The surface that this binder covered was a patchwork of helices and loops on a bacterial transposase, with aromatic and aliphatic side chains lying among charged ones. The binder was a 78-residue minibinder with three helices. Every structure here was computed, and every verdict on binding came from a model's assessment of the interface, with nothing measured.

The target sequence: MTEARQKLDIPFNSDTEIMEMVEQFEQCRWPYERWTHRAHLGVAATYLQRFPFDLALQRVRHHIQQYNQKCGDPNGYHETVTILFMCKARSYLQGQTPGTPLTAAVDSLTQECNKQWLLRYYTAERLWSSEAKHSWLEPDLQMLDF

The starting binder: NDDEFEAMLEVLRQMLNSGLTPEQRRIVRKLYRRVLRLKVRNWFRNYGFIEEDDEEEFEEILEEFERRVERLRRRRRQ

Predicted structure:
Amino acid sequence: MTEARQKLDIPFNSDTEIMEMVEQFEQCRWPYERWTHRAHLGVAATYLQRFPFDLALQRVRHHIQQYNQKCGDPNGYHETVTILFMCKARSYLQGQTPGTPLTAAVDSLTQECNKQWLLRYYTAERLWSSEAKHSWLEPDLQMLDF
Amino acid sequence: NDDEFEAMLEVLRQMLNSGLTPEQRRIVRKLYRRVLRLKVRNWFRNYGFIEEDDEEEFEEILEEFERRVERLRRRRRQ
Repeated sequence: MTEARQKLDIPFNSDTEIMEMVEQFEQCRWPYERWTHRAHLGVAATYLQRFPFDLALQRVRHHIQQYNQKCGDPNGYHETVTILFMCKARSYLQGQTPGTPLTAAVDSLTQECNKQWLLRYYTAERLWSSEAKHSWLEPDLQMLDF
Repeated sequence: NDDEFEAMLEVLRQMLNSGLTPEQRRIVRKLYRRVLRLKVRNWFRNYGFIEEDDEEEFEEILEEFERRVERLRRRRRQ
């Protein structure tokens, strides 16, 4: 877990490519080098299109933990960050023009949901506490505005 | 690696809850913040945030937000 493995942020070229990634991720066959922030958002956005929020979250939680155990960082799952990104993704998808490709949403979310964006709402102490990792913890800097 | 950072943070939290002098407490707080920055950096890397000059930019972002947090803490104590 301490080995620095380089990851590659490669945009998805089509909604079909996102669906193929989600399938391979669910089968724990998606390559770790492409298990990026973009890929996380691709999975989240796909599930939010298919399922109500609570069910989408349950599926994201389950599959990220399963993938992490087999292919990734076994203790990498983070509940508050996951919910935060999914809330943002839901808000973004609800505001889109119908028929907009999912790739456009994933690209925009990847750029907007950056490190600086996270730290707009949470101090590092709060967000990387044990409490925030294992359960939803409310922001300490700014209320969610999405 | 994450387990190592968390173990270090737990030790430092216990020290901060002990009878430290003001100078010792300041030193321990600085070390705590540094370990936390390493833990956060490691998490971002494993999660897959990939940006050029990532480490330098990341440190600048954390420093900016730490300054903002100190400002908020001063206001709340007043």

The binder's second helix laid V40, W43 and F44 against the target's W128, and Y47 against the target's H37, H40 and F85. A loop followed, and then the third helix ran past the target's Q116, L119 and T123. Each design was compared with the template, meaning the best binder so far.

The first design combined N46R, I61L and F65N, and by the model it was more likely to bind. At the end of the second helix, R46 kept a backbone hydrogen bond to the target's K7 and added a salt bridge to its D73. In the third helix, L61 extended its packing from the target's Q116 to K115 and L119. N65 gave up phenylalanine's contact with the target's R120 but hydrogen-bonded to the backbone of its Y122 and A124. No single edit could take the credit, and all three entered the template.

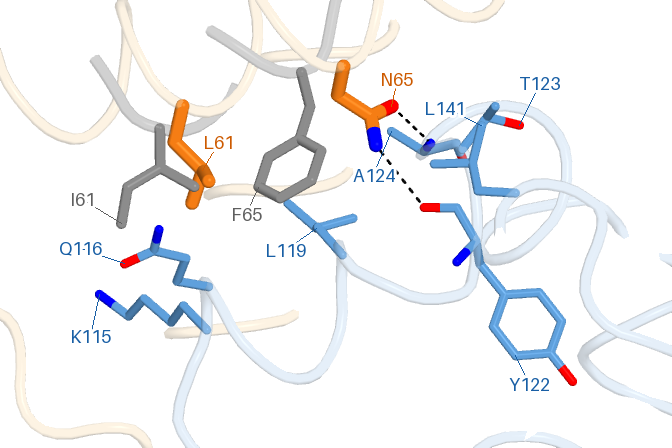
F65N and I61L near the target's K115, L119, Y122 and A124, with old side chains gray, new ones orange and target residues blue. Throughout, dashed lines are the polar contacts of just the one model drawn; the text goes by what most predictions agree on, which may be fewer bonds.

With F44H, R45K and L72V, the model judged binding less likely. H44 still met the target's K115 and W128, though a smaller, polar ring may have suited them less. Position 45 stayed peripheral, and the shorter V72 nearly lost the target's L141.

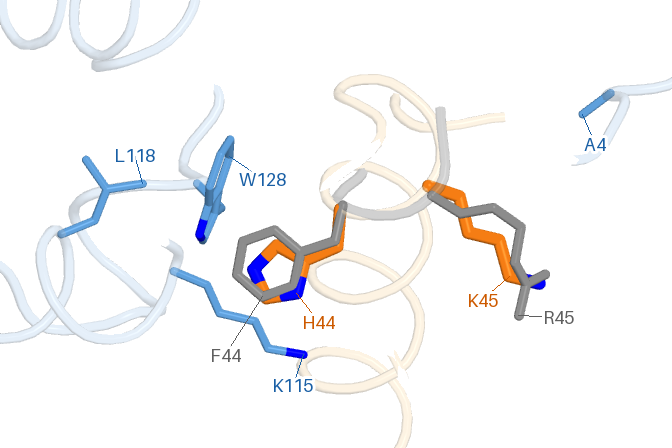
F44H and R45K with the target's A4, K115, L118 and W128.

D53E left the predicted chance of binding about the same. The longer acid reached from the loop to form a salt bridge with the target's K115. The binder's E51 already paired with that lysine, so another partner may have added little.

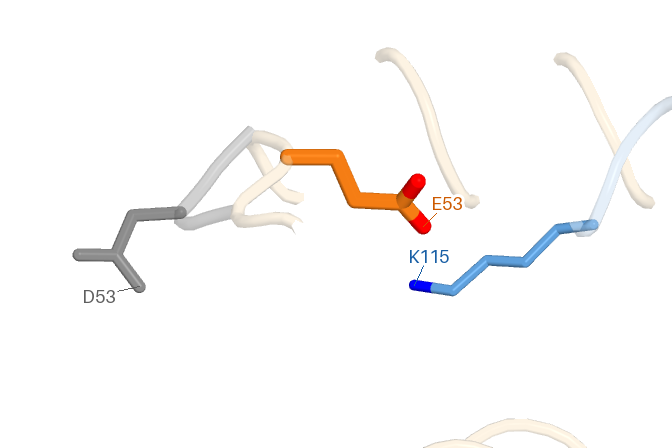
D53E beside the target's K115.

R46A also made little difference to the prediction. Alanine lost the salt bridge to the target's D73 but kept the packing there and the backbone hydrogen bond to its K7. The arginine's charge therefore appeared dispensable.

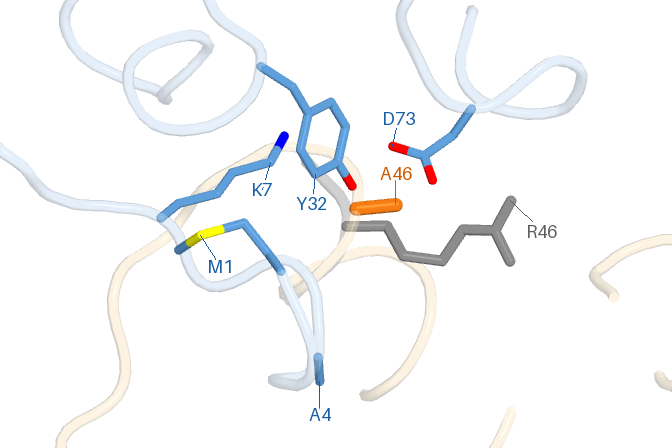
R46A with the target's K7 and D73.

After N1Y, binding was about as likely as before, by the model. The binder's first residue had rested on the target's M1, whereas tyrosine found no lasting partner. That terminal contact seemed to count for little.

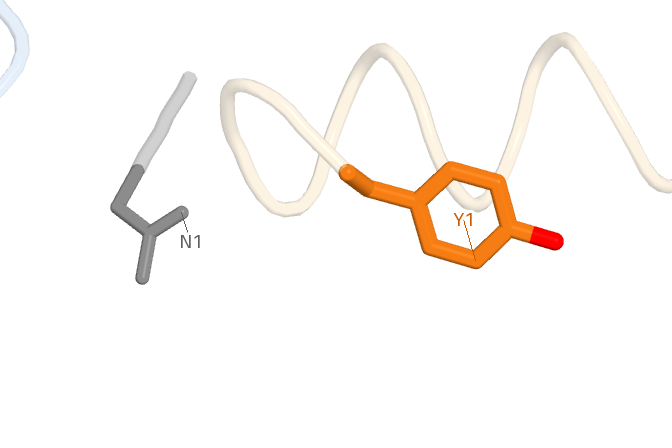
N1Y, with the old binder laid onto the new pose and no target residue close enough to draw.

R46N, E51Q and N65S together left the modelled odds essentially unchanged. The salt bridges to the target's D73 and K115 disappeared, as did the hydrogen bonds from position 65, although serine still lay against the target's L119. None of these polar links looked essential in this combination.

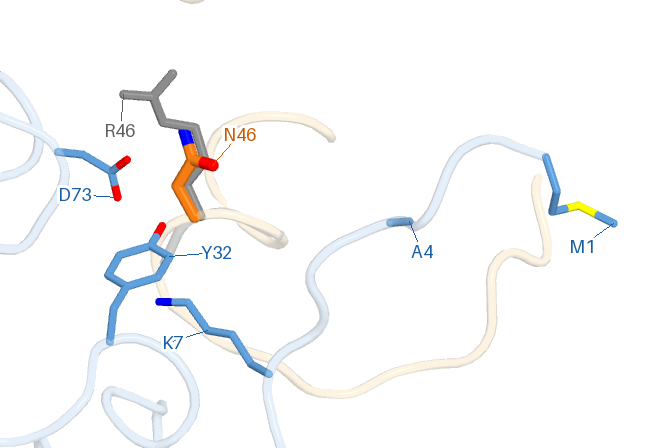
R46N near the target's K7 and D73.

A design carrying V40P, F44Y and L72R was far less likely to bind, by the model. P40 only grazed the target's W128, Y44 lost it, and the pose shifted, while R72 stayed on the target's L141. Proline lacks the backbone hydrogen a helix needs, making it a plausible culprit, but the tyrosine could also have contributed.

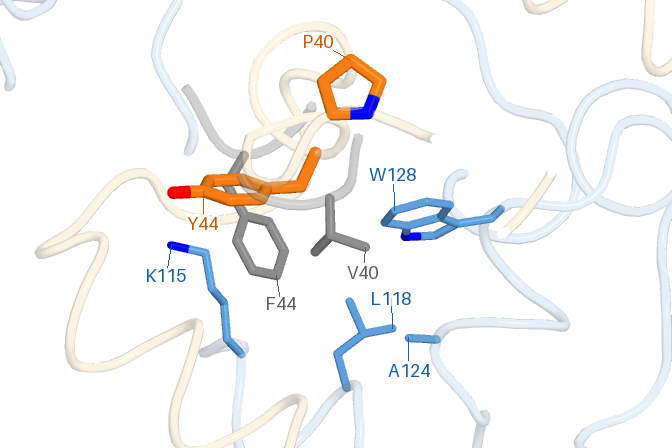
F44Y and V40P with the target's K115, L118, A124 and W128.

The loop edits F49L and E51K lowered the predicted likelihood of binding. Leucine kept the target's H37 and N114 but no longer reached its K115. At 51, a positive charge replaced the acid that had paired with that lysine, and the contact vanished. Either loss might have mattered.

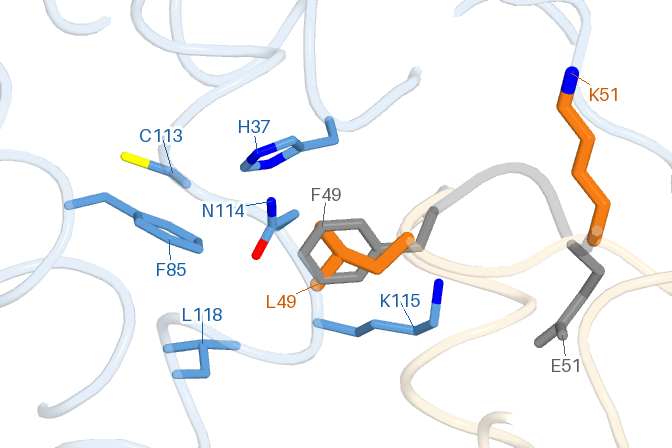
F49L and E51K around the target's H37, N114 and K115.

E51S alone made binding less likely in the model. Serine lost the salt bridge to the target's K115 and merely brushed its Q6, and the binder's G48 lost its backbone hydrogen bond to the target's H37. Since glutamine had been tolerated alongside other edits, side-chain length and the seating of the loop may have mattered more than charge.

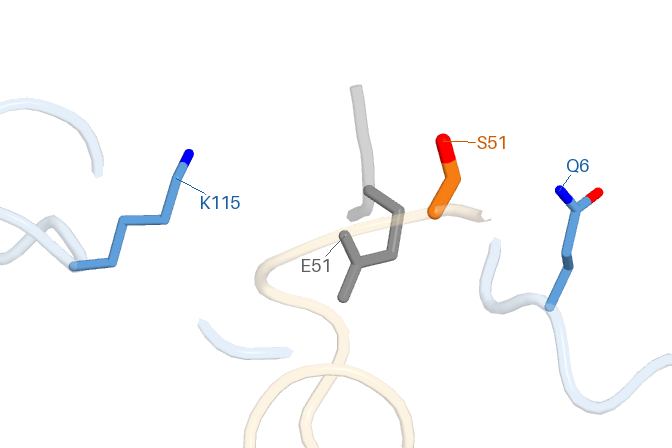
E51S with the target's Q6 and K115.

For R46N, G48K and N65Y, the predicted chance of binding fell sharply. G48, just past the second helix, had bonded backbone to backbone with the target's H37, and lysine lost that bond. Y65 packed on the target's T123 and A124 without asparagine's hydrogen bonds. N46 and the loss of those bonds had been tolerated before, so suspicion fell on the glycine, which allows turns that other residues resist, though tyrosine's bulk was not cleared.

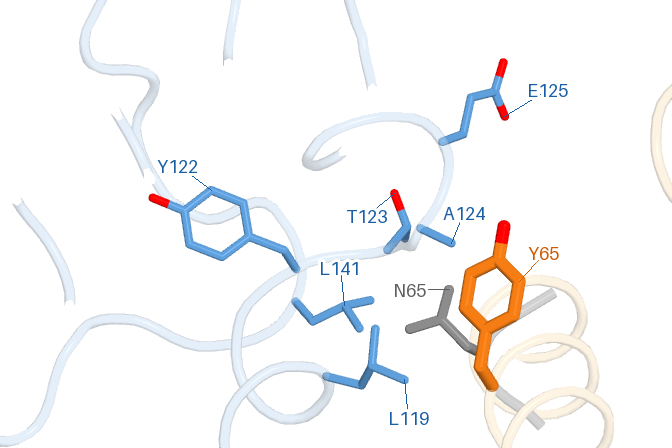
N65Y near the target's L119, Y122, T123 and A124.

L36K, R45Y and R73A gave a design that the model rated less likely to bind. K36 traded leucine's packing on the target's A124 and E125 for a salt bridge to E125, and the binder's Y32 lost its hold on that glutamate. Y45 gained packing and hydrogen bonds around the target's R5 and K7, while position 73 had no stable partner before or after. The new contacts apparently failed to repay what was lost around 36.

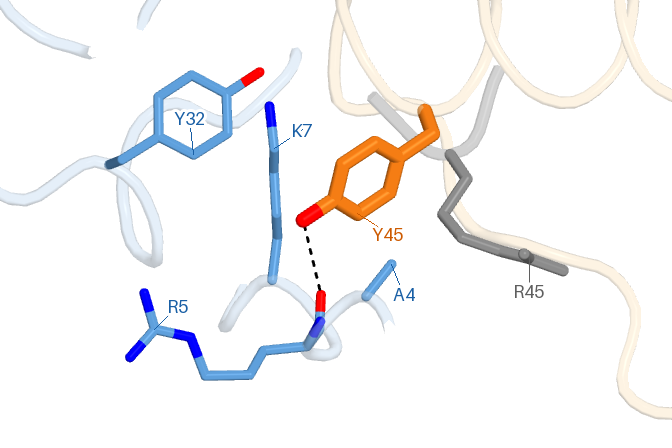
R45Y with the target's A4, R5, K7 and Y32.

L62M raised the likelihood of binding, by the model. Like the leucine before it, this third-helix methionine only skimmed the target's L119 and A124, and the binder's K39 lost a hydrogen bond to the backbone of the target's W128. The contacts did not explain the gain. M62 joined the template.

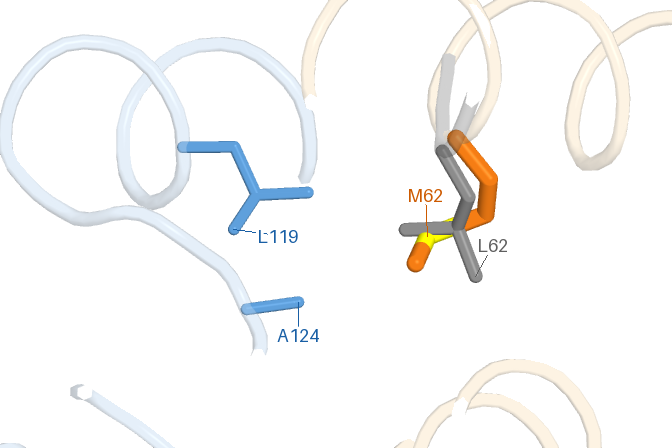
L62M beside the target's L119 and A124.

With V40R and Y47F, binding was predicted to be less likely. R40 still lay on the target's W128 and reached its A124, but brought a charge into a largely nonpolar patch. F47 kept the ring packing and added the target's V81, while a backbone hydrogen bond to its H37 replaced the one tyrosine had made. The binder's Y32 and L36 lost contacts too, so the cause remained open.

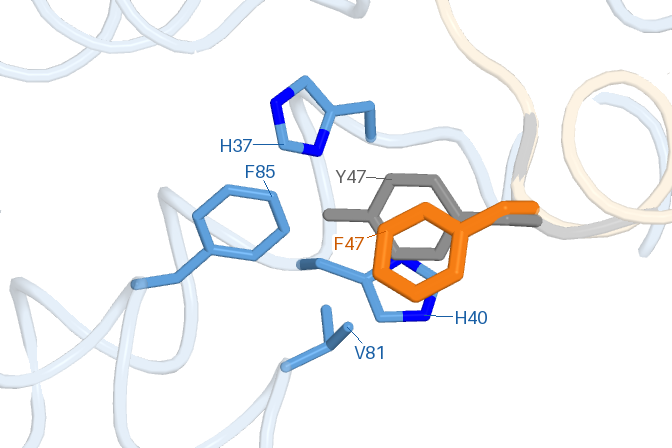
Y47F among the target's H37, H40, V81 and F85.

The pair F44Y and E51Y came out much less likely to bind in the model. Y44 kept the target's K115 and W128 and hydrogen-bonded to the K115 backbone, but the binder's W43 slipped off the target's V81. Y51 left the target's K115 for its K7. The extra hydroxyl at 44 may have unsettled the neighboring packing, although the edit at 51 could also have been costly.

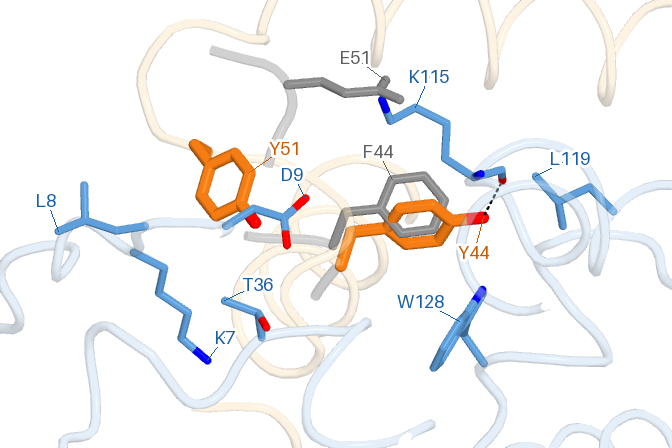
F44Y and E51Y with the target's K7, K115 and W128.

L36T, F44Y and R46T likewise brought a large drop in the modelled chance of binding. T36 lost the target's A124 and E125, and T46 kept the backbone bond to its K7 without the salt bridge to D73. Y44 held its partners, yet the binder's W43 again left the target's V81. Tyrosine at 44 had now accompanied three steep falls, though never as the sole edit.

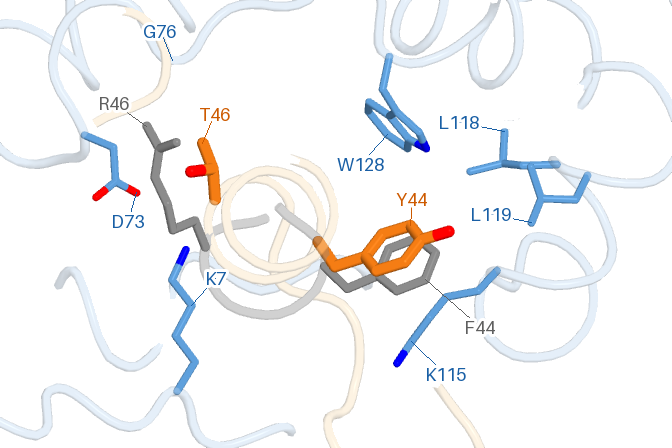
R46T and F44Y near the target's K7, D73, K115 and W128.

F44M, L61Q and V69L left the binder about equally likely to bind, by the model. M44 kept the target's K115 but not its W128, and Q61 kept only its L119. L69 reached beyond the target's T123 to D140 and L141. Gains may have offset losses, or position 44 may have needed a nonpolar side chain more than a ring.

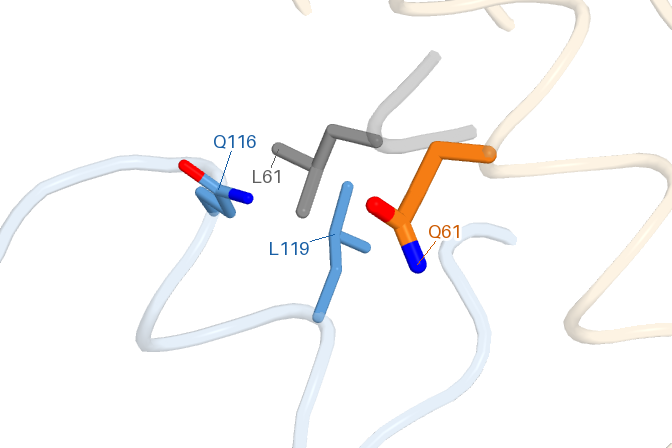
L61Q with the target's Q116 and L119, the old binder laid onto the new pose.

R33N with V69G made binding more likely, according to the model. Position 33, in the second helix, had no regular target contact either way, and G69 all but gave up valine's packing on the target's T123. Elsewhere, the binder's R29 and R73 formed salt bridges with the target's E125, and its L72 met the target's D140. Removing bulk may have let the helices settle differently, but neither edit was tested alone. Both were carried into the template.

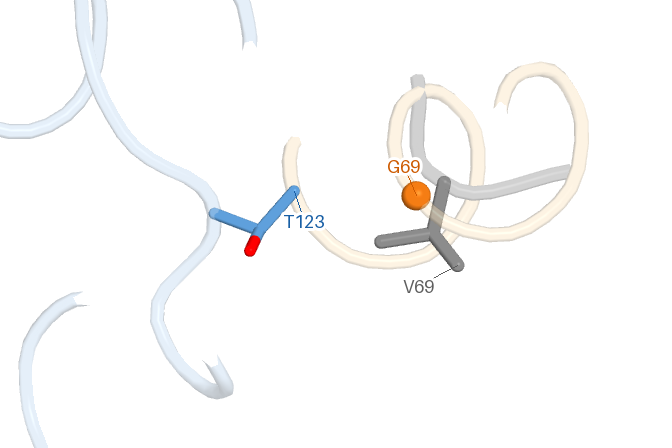
V69G beside the target's T123.

F5L, D54S and R68K produced no real change in predicted binding. Positions 5 and 54 made no sustained contact with the target before or after. K68 kept the packing on the target's L141 but lost arginine's hydrogen bond to the backbone of its R120, so the template stayed as it was.

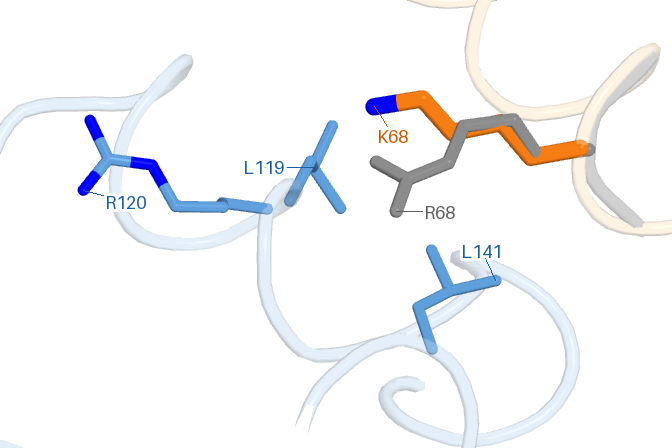
R68K with the target's L119, R120 and L141.

The best design overall carried R33N, N46R, I61L, L62M, F65N and V69G. By the model, it was far more likely to bind than the starting binder.

Its sequence: NDDEFEAMLEVLRQMLNSGLTPEQRRIVRKLYNRVLRLKVRNWFRRYGFIEEDDEEEFEELMEENERRGERLRRRRRQ

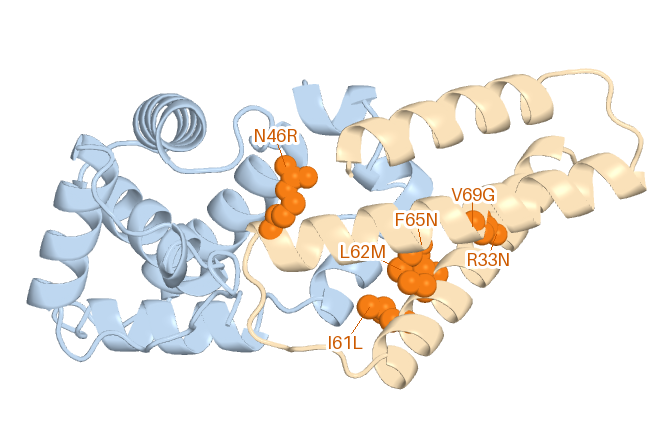
The final complex, with the target pale blue, the binder pale orange and the side chains that differ from the start as orange spheres.

Taken together, the predictions favored a largely nonpolar face on the binder's second helix: L36 on the target's A124 and E125, and V40, W43 and a nonpolar residue at 44 around its W128. They favored keeping Y47, G48 and F49 around the target's H37, with glutamate, or perhaps glutamine, at 51 near its K115. In the third helix, the preferred combination had leucine at 61, methionine at 62, a small polar residue at 65 and glycine at 69, with the binder's R29 and R73 both pairing with the target's E125.

The model disfavored serine at 51, and designs carrying lysine or threonine at 36, proline or arginine at 40, histidine or tyrosine at 44, or lysine at 48, although these others were only tested in combination. Added salt bridges earned little by themselves, and the predictions mostly favored preserving the central packing and the backbone hydrogen bond from the binder's loop to the target's H37.